# A nanobody against ribosomal protein bS6

The target is bS6, a protein of the small ribosomal subunit, from an unclassified Candidatus Cloacimonadota bacterium; the sequence may represent one domain.

Target sequence: MIKDYELMIMYTPKLKPEEADLANEAALNQLKEAGAEIIKTDPWGKRMLAYPIDKLQEAYYYVNYLKLDSLAVKDIQASFNINEKMIRHMFVALDSK

Starting nanobody: QVQLVETGGGLVQAGGSLRLSCAASGSSFSAYTMGWFRQAPGKEREFVATIIVGVDLLYYADSVKGRFTISRDNGKNMVYLQMHSLKPEDTAIYYCAASRRFVRDDLSRFAYWGQGTQVTVSS

The predicted pose of the binder on its target:
């Protein structure tokens, strides 16, 4: 079932800003290969974390808006979980009702 | 449905402190953006602070940075706004707000609102 998603991806602050943009472009290409329609990407920039993750106090935040088959999400998450540039990601499915 | 109830407003002298609380109920507390907005007499409702659950992001209006702290209690579906060094211009009705989306400061992206609590800072 195709759903609307908001996808937050957090990238390591060890990247330069240009490298974070490229890392998110690579994630978008992977999503497209999985059948996603990318609606919009909103770079929120480098932001302080509320609590450190692995002693990191900052991360690059990108919010991506997309349509994707819900059956594709698990494989994408597995790939994101082993991506060394990504600290965290979070899919939020939007209810069509 | 999420229902939001603010408490903790009142009268305080300039330089004083106050802590606002917001209880959220009605649905499981997961992946919500929660925040505080305020509206002074004769002005538009303005952003104060947000906390984005699940990705540990805090966001503050420039006018309150260093003076206000937003926090949450995961086990109790509670969000707090700790206010220090209060000024008369902080006088406003303070609203708790929630969204099922990732939101920084855009009031139009919040679907759930409390009734508000009055904060009055006397000079």
């Amino acid at each position: 079932m195709i759903k609307d998603y908001e996808l937050m991806i957090m990238y390591t602050p060890k990247l330069k800003p240009e490298e974070a943009d490229l890392a998110n472009e690579a994630a978008l290409n992977q999503l497209k290969e999985a059948g996603a329609e990318i609606i919009k990407t909103d770079p929120w920039g480098k932001r302080m974390l509320a609590y450190p993750i692995d002693k990191l106090q900052e991360a690059y935040y990108y919010v991506n808006y997309l349509k994707l088959d819900s059956l594709a999400v698990k494989d994408i998450q597995a790939s994101f979980n082993i991506n060394e540039k990504m600290i965290r990601h979070m899919f939020v499915a939007l209810d069509s009702k | 449905q999420v229902q939001l109830v603010e408490t903790g407003g009142g009268l305080v002298q300039a330089g004083g402190s106050l802590r606002l609380s917001c209880a959220a109920s009605g649905s499981s507390f997961s992946a919500y953006t929660m925040g505080w907005f305020r509206q002074a007499p004769g002005k538009e409702r303005e952003f104060v602070a947000t906390i984005i659950v699940g990705v540990d992001l805090l966001y503050y209006a420039d006018s309150v940075k260093g003076r206000f702290t937003i926090s949450r209690d995961n086990g109790k579906n509670m969000v707090y706004l700790q206010m220090h060094s209060l000024k008369p211009e902080d006088t406003a009705i303070y609203y708790c707000a929630a969204s099922r989306r990732f939101v920084r400061d855009d009031l139009s992206r919040f679907a759930y609102w409390g009734q508000g609590t009055q904060v009055t800072v006397s000079s």

The site spans a face of β-strands and an adjoining loop. The strands display the target's Met8, Met10, Trp44, Tyr61, Val63, Met90 and Val92, along with charged Glu6, Asp42, Arg47 and Arg88. The loop includes Leu49, Ala50 and Tyr51.

All structures and binding effects here come from computation, and only experiments could confirm them. Each trial makes one swap in the binder and compares it with the parent, the best design so far. Numbering is sequential along each chain, not by an antibody scheme.

## The CDR loops over the strands

Trial 1. Arg100 in CDR3 only grazes the target's Val92. What does removing its charge with p.Arg100Gln do?

Prediction: Binding is unchanged, and the parent stays. Glutamine grazes Val92 too, while binder Tyr59 gains contact with the target's Trp44. The charge at position 100 appears to contribute little.

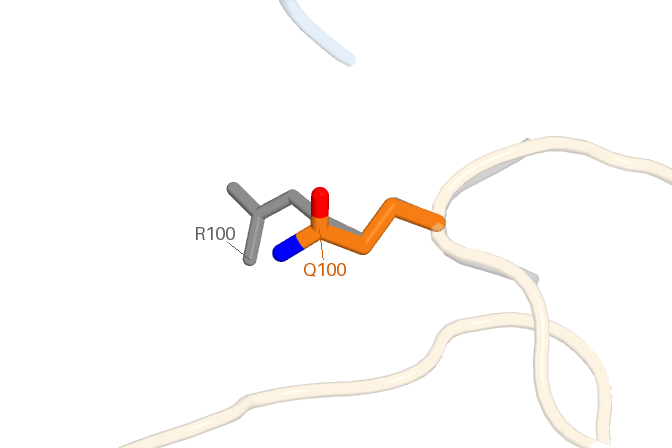
Close-up of p.Arg100Gln, with the old side chain gray and the new one orange; target residues, blue in these views, are too distant to be drawn here. Each close-up shows one of several predicted models, with close polar atoms joined by dashes; some don't hold up in repeat predictions, and the text doesn't count them.

Trial 2. Leu57 in CDR2 lies against the target's Trp44, Arg47 and Tyr61. How does p.Leu57Arg fare?

Prediction: Binding is reduced, and the swap is dropped. The variant has no reliable modelled pose. A likely difficulty is that it trades a hydrophobic side chain for a positive charge beside Arg47.

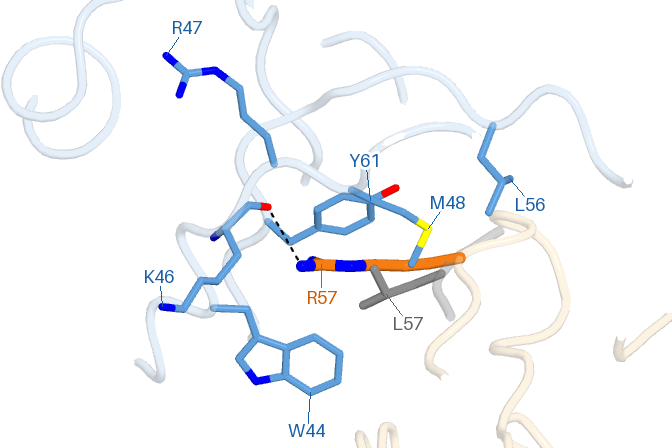
The p.Leu57Arg swap with the target's Trp44, Arg47 and Tyr61.

Trial 3. Val103 in CDR3 makes slight contact with the target's Trp44. What follows from the larger side chain of p.Val103Trp?

Prediction: A large reduction in binding rules this swap out. The complex cannot be modelled with confidence. Tryptophan may crowd Trp44 or distort CDR3, so light contact need not mean spare room.

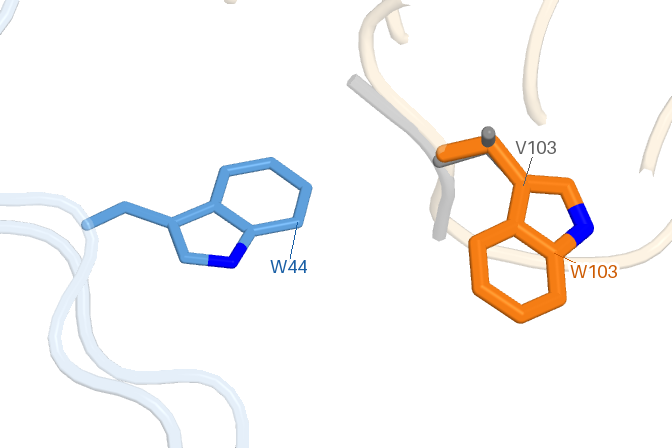
The p.Val103Trp swap beside the target's Trp44.

Trial 4. Ala31 in CDR1 brushes the target's Met90 and Val92. What is the effect of p.Ala31Tyr?

Prediction: Binding stays about the same, so alanine remains. The tyrosine finds no consistent partner on the target, which suggests a peripheral position.

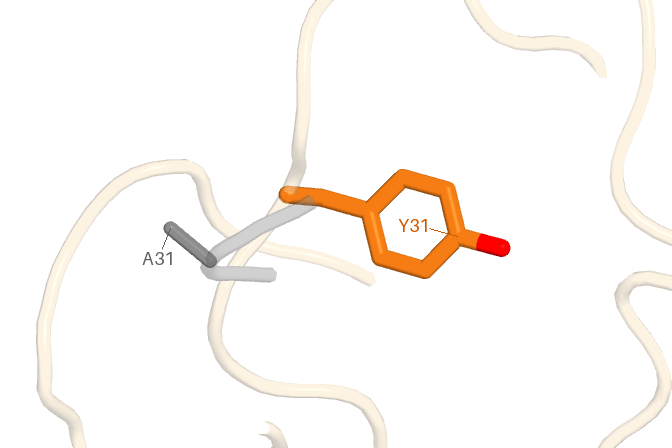
The p.Ala31Tyr swap, with the old binder laid onto the new pose and no target residue near enough to draw.

Trial 5. Phe102 in CDR3 contacts the target's Glu6, Met8, Trp44, Val63, Met90 and Val92, and its backbone hydrogen-bonds to Glu6. How does p.Phe102Met compare?

Prediction: Methionine reduces binding and is not kept. Its pose is uncertain. Although hydrophobic, a flexible chain probably fills this broad patch less well than a flat, rigid ring.

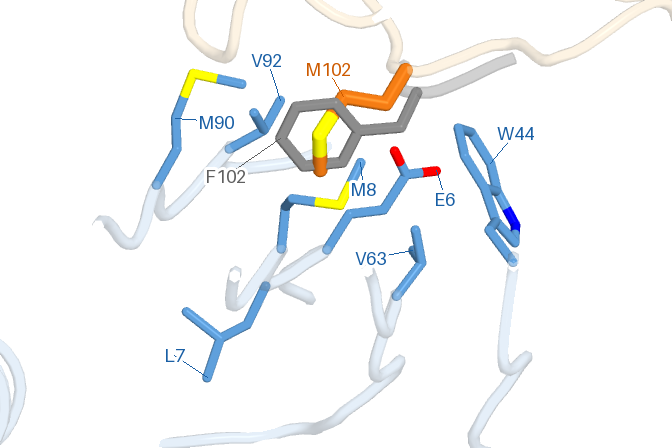
The p.Phe102Met swap among the target's Glu6, Met8, Trp44, Val63, Met90 and Val92.

Trial 6. Tyr59 in CDR2 lightly touches the target's Arg47. What happens with p.Tyr59Arg?

Prediction: Binding is reduced, and tyrosine stays. No dependable pose emerges. As at position 57, repulsion from Arg47 is a plausible cause, though losing the ring could also matter.

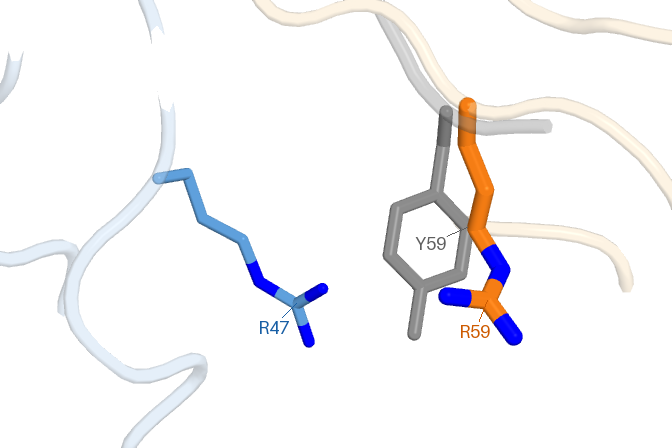
The p.Tyr59Arg swap near the target's Arg47.

Trial 7. Arg104 in CDR3 forms a salt bridge with the target's Asp42 and rests on Trp44, close to the like charge of Arg47. What does p.Arg104Asn do?

Prediction: There is no appreciable change in binding, and the parent stands. Asparagine keeps the Trp44 contact. The Asp42 bridge disappears, as does one between binder Asp56 and target Arg88. Relief of repulsion may offset these losses, or the bridges may be worth little.

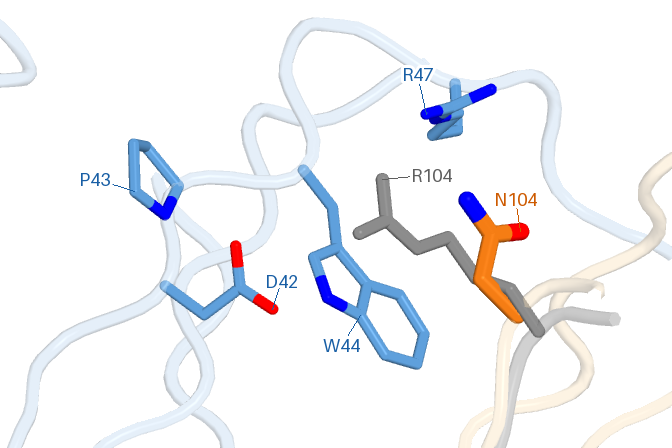
The p.Arg104Asn swap with the target's Asp42, Trp44 and Arg47.

## CDR2 where the strands meet the loop

Trial 8. Ile52 in CDR2 sits against the target's Trp44. What comes of trimming one carbon with p.Ile52Val?

Prediction: Binding is essentially unchanged; isoleucine is retained. Valine only skims the target's Met8 and Trp44. The binder also loses the Val55 backbone hydrogen bond to target Tyr61 and the Asp56 bridge to target Arg88. The contacts do not explain why this costs so little.

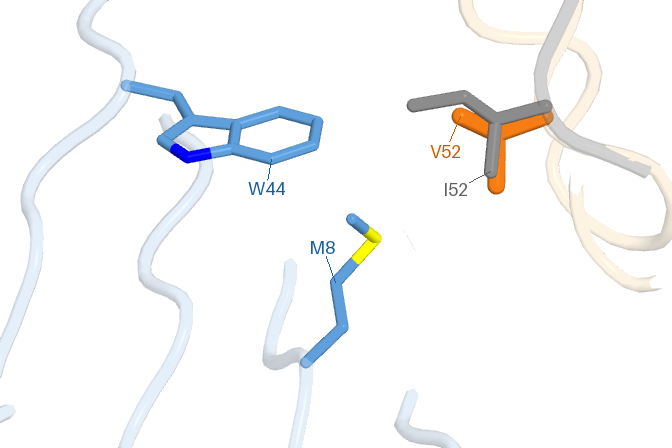
The p.Ile52Val swap beside the target's Met8 and Trp44.

Trial 9. Leu58 in CDR2 contacts the target's Ala50. How does p.Leu58Phe fare?

Prediction: Binding holds level, and the swap is set aside. Phenylalanine reaches only the same alanine, so its extra surface apparently goes unused.

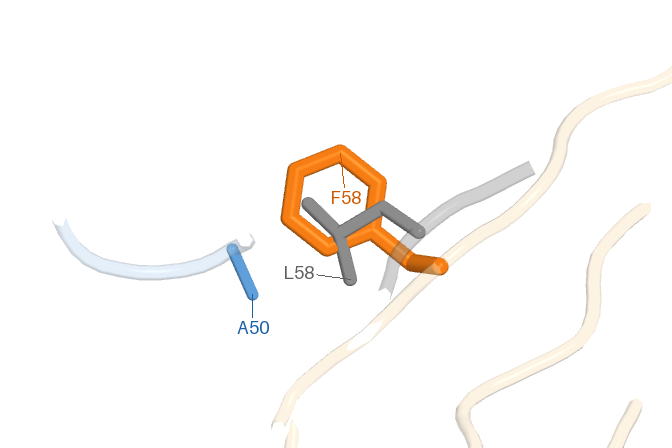
The p.Leu58Phe swap next to the target's Ala50.

Trial 10. Leu57 still lies among the target's Trp44, Arg47 and Tyr61. What is the effect of p.Leu57Tyr?

Prediction: Binding is improved, and this variant becomes the parent. Tyrosine meets the same partners, so the gain probably lies in how it fits them. A neutral ring can pack against aromatic neighbours and interact favorably with an arginine's positive charge, whereas the arginine of trial 2 would repel it.

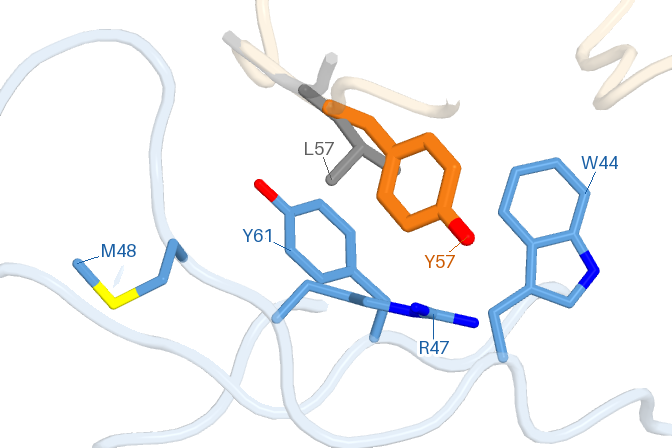
The p.Leu57Tyr swap among the target's Trp44, Arg47 and Tyr61.

Trial 11. Val55 in CDR2 nestles against the target's Met8, Met10, Tyr61 and Met90, and its backbone hydrogen-bonds to Tyr61. What does adding one carbon with p.Val55Ile do?

Prediction: The swap reduces binding and is discarded. Isoleucine keeps all these contacts, but binder Phe102 loses one it makes with target Leu7 in this parent. The pocket may already be full, so that added bulk shifts the neighbouring loop.

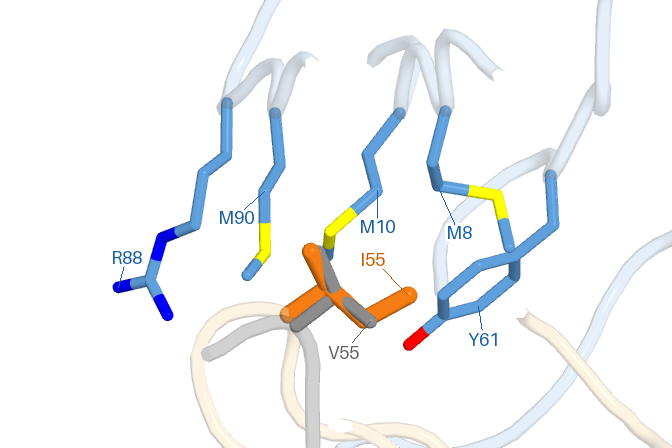
The p.Val55Ile swap with the target's Met8, Met10, Tyr61 and Met90.

Trial 12. Asp56 in CDR2 shares a backbone-to-backbone hydrogen bond with the target's Ala50 and forms a salt bridge with Arg88. What follows from p.Asp56Ser?

Prediction: Binding improves, making Ser56 part of the parent. Serine keeps the backbone pairing, packs against the target's Leu49 and Tyr51, and hydrogen-bonds through its hydroxyl to the backbone of Ala50 and Tyr51. Its own backbone bonds to target Tyr61, and binder Arg109 gains a salt bridge to target Glu6. A small hydrogen-bond donor seems to suit this loop better than a carboxylate, even at the cost of the Arg88 bridge.

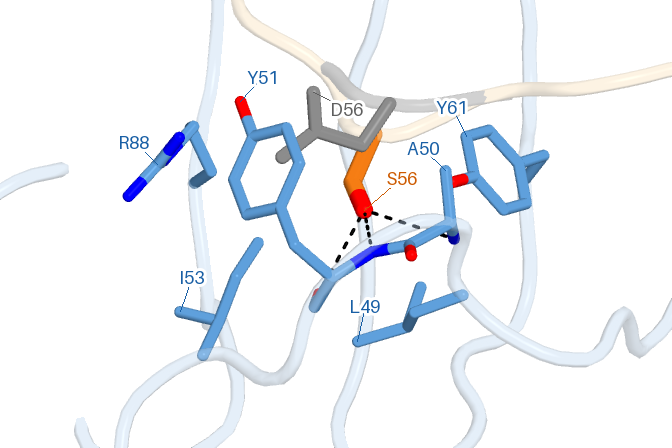
The p.Asp56Ser swap with the target's Leu49, Ala50, Tyr51, Tyr61 and Arg88.

Trial 13. Gly54 in CDR2 hydrogen-bonds through its backbone to the target's Arg88. How does p.Gly54Lys compare?

Prediction: Improved binding makes this the new parent. Lysine preserves the bond and adds packing against target Met90, while the backbone of binder Val53 gains a hydrogen bond to target Tyr51. No salt bridge to the lysine appears, so the benefit probably comes from its hydrocarbon stem or a better-seated CDR2.

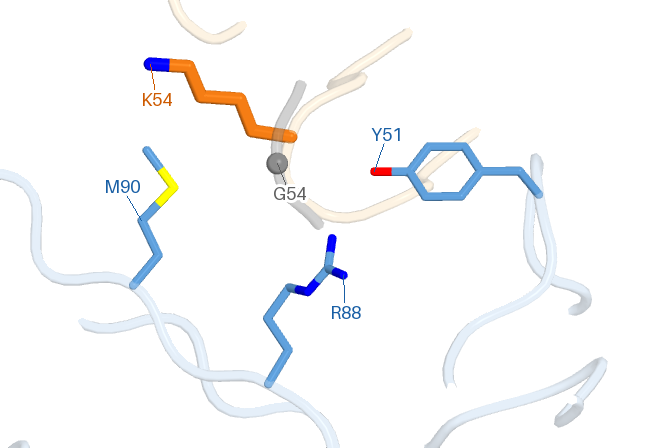
The p.Gly54Lys swap near the target's Tyr51, Arg88 and Met90.

Trial 14. In this parent, Tyr59 of CDR2 rests against the target's Arg47. What happens when p.Tyr59Phe removes its hydroxyl?

Prediction: Binding is unchanged, and the parent keeps tyrosine. Phenylalanine makes the same contact. Together with trial 6, this suggests that a neutral ring suits the position and the hydroxyl is dispensable.

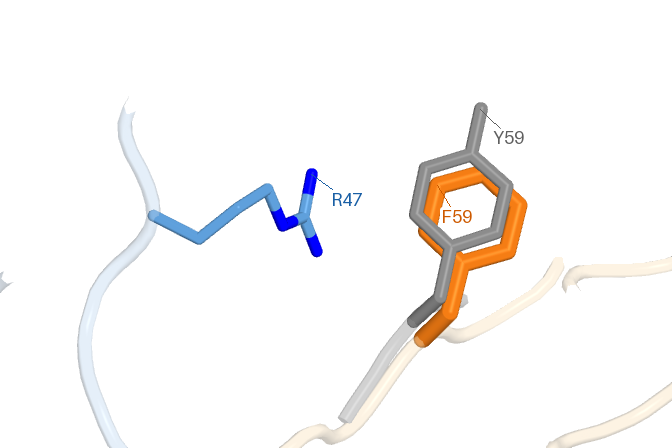
The p.Tyr59Phe swap beside the target's Arg47.

## The hydrophobic patch and its borders

Trial 15. Phe102 in CDR3 covers the target's Met8, Trp44, Val63, Met90 and Val92, and touches and hydrogen-bonds to acidic Glu6. What does p.Phe102Lys do?

Prediction: Binding is greatly reduced, and phenylalanine stays. The variant cannot be placed reliably on the target. Lysine presumably loses the ring's fit, as methionine does, and also puts a charge in hydrophobic surroundings, a cost that nearby Glu6 does not repay.

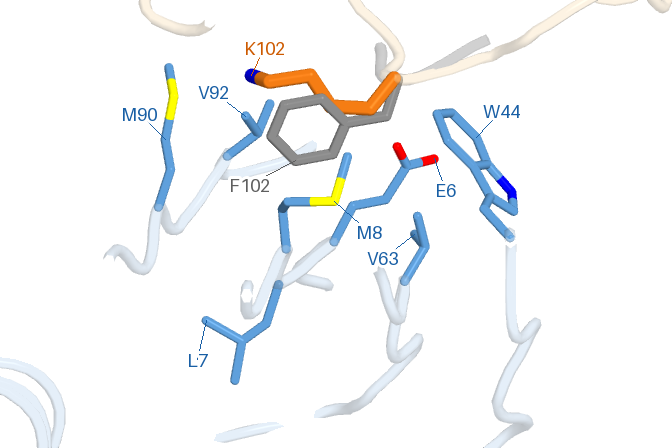
The p.Phe102Lys variant laid onto the earlier design's pose, with the target's Glu6, Met8, Trp44, Val63, Met90 and Val92.

Trial 16. Ser56 in CDR2 touches the target's Leu49 and Tyr51 and makes hydrogen bonds with Ala50, Tyr51 and Tyr61. How does p.Ser56Phe fare?

Prediction: The result is reduced binding, so serine remains. Phenylalanine keeps the packing and its own backbone bonds, and also reaches the target's Ile53 and Arg88. Binder Arg101 gains a salt bridge to target Glu6. However, the hydroxyl's bonds vanish, along with the bond from binder Val53 to target Tyr51. These hydrogen bonds appear to be worth more than the added contacts.

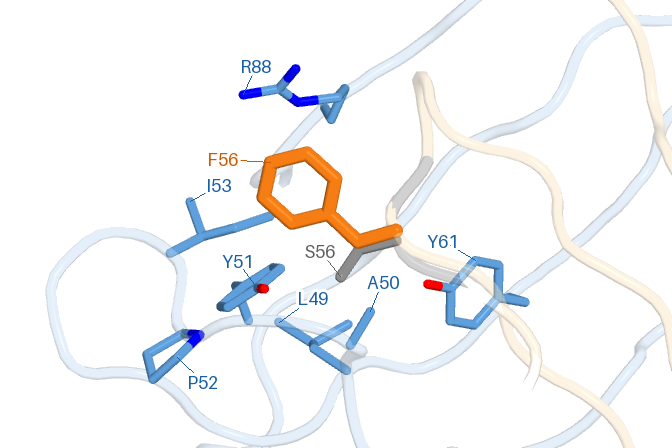
The p.Ser56Phe swap with the target's Leu49, Ala50, Tyr51, Ile53, Tyr61 and Arg88.

Trial 17. Binder Val53 in CDR2 hydrogen-bonds through its backbone to the target's Tyr51. What is the effect of p.Val53Ile?

Prediction: Binding remains about level, and valine is kept. Isoleucine preserves the bond and adds packing on Tyr51, apparently too little to matter.

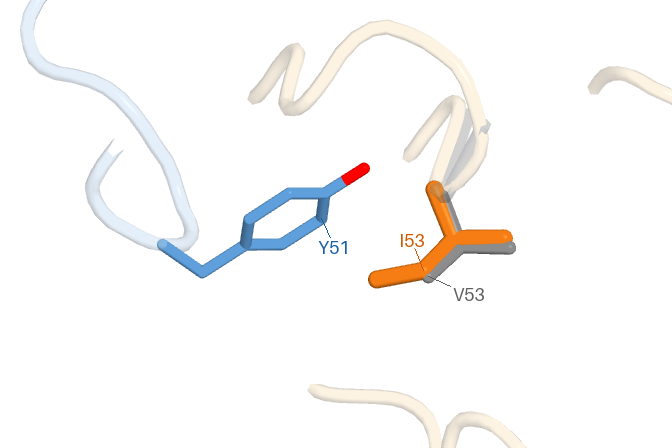
The p.Val53Ile swap next to the target's Tyr51.

Trial 18. In this parent, Arg104 of CDR3 lies on the target's Trp44 without bridging to Asp42. What follows from p.Arg104Gly?

Prediction: Binding is reduced, and the swap is rejected. Glycine scarcely reaches Trp44, and binder Leu58 loses a backbone hydrogen bond to target Arg47. Since asparagine is tolerated in an earlier parent, covering Trp44 probably matters more than charge. Glycine may also loosen CDR3.

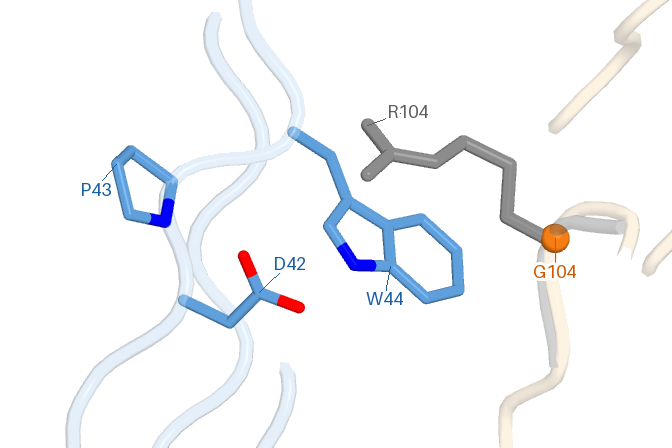
The p.Arg104Gly swap with the target's Asp42, Pro43 and Trp44.

## The interface as a whole

The best design comes from trial 13 and carries p.Gly54Lys, p.Asp56Ser and p.Leu57Tyr, all in CDR2. Its predicted binding is greatly improved over the start, and its interface is modelled with confidence.

Final nanobody: QVQLVETGGGLVQAGGSLRLSCAASGSSFSAYTMGWFRQAPGKEREFVATIIVKVSYLYYADSVKGRFTISRDNGKNMVYLQMHSLKPEDTAIYYCAASRRFVRDDLSRFAYWGQGTQVTVSS

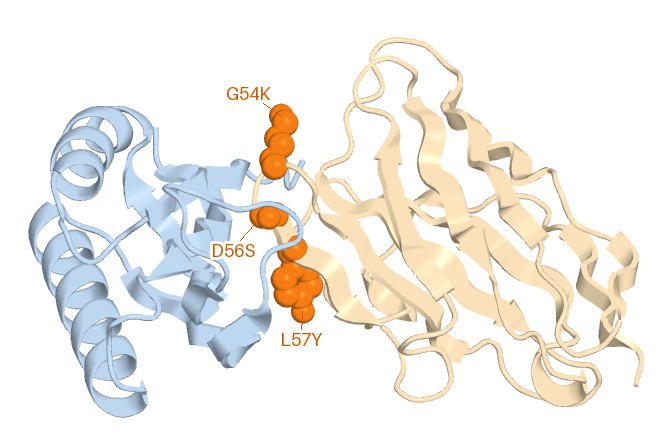
The whole final complex, with the target pale blue, the binder pale orange and the side chains that differ from the start as orange spheres.

The predictions favor a binder that covers the target's hydrophobic strands with closely fitted side chains. Binder position 102 wants an aromatic ring over the target's Met8, Trp44, Val63, Met90 and Val92, and position 55 prefers compact valine in the pocket beside it. Position 57 favors tyrosine among the target's Trp44, Arg47 and Tyr61. Either tyrosine or phenylalanine serves at 59, and 104 needs enough side chain to reach Trp44.

At the target's Leu49–Tyr51 loop, the predictions favor hydrogen bonds from the CDR2 backbone and a small hydroxyl side chain at binder position 56. Lysine at 54 adds contact with target Met90. Binder positions 31, 52, 53, 58 and 100 tolerate the swaps tried, and salt bridges come and go without tracking predicted binding.

The swaps to avoid, on these predictions, are arginine at 57 or 59 near the target's Arg47, a flexible or charged replacement for binder Phe102, added bulk at 55, a large ring at 56 or 103, and glycine at 104.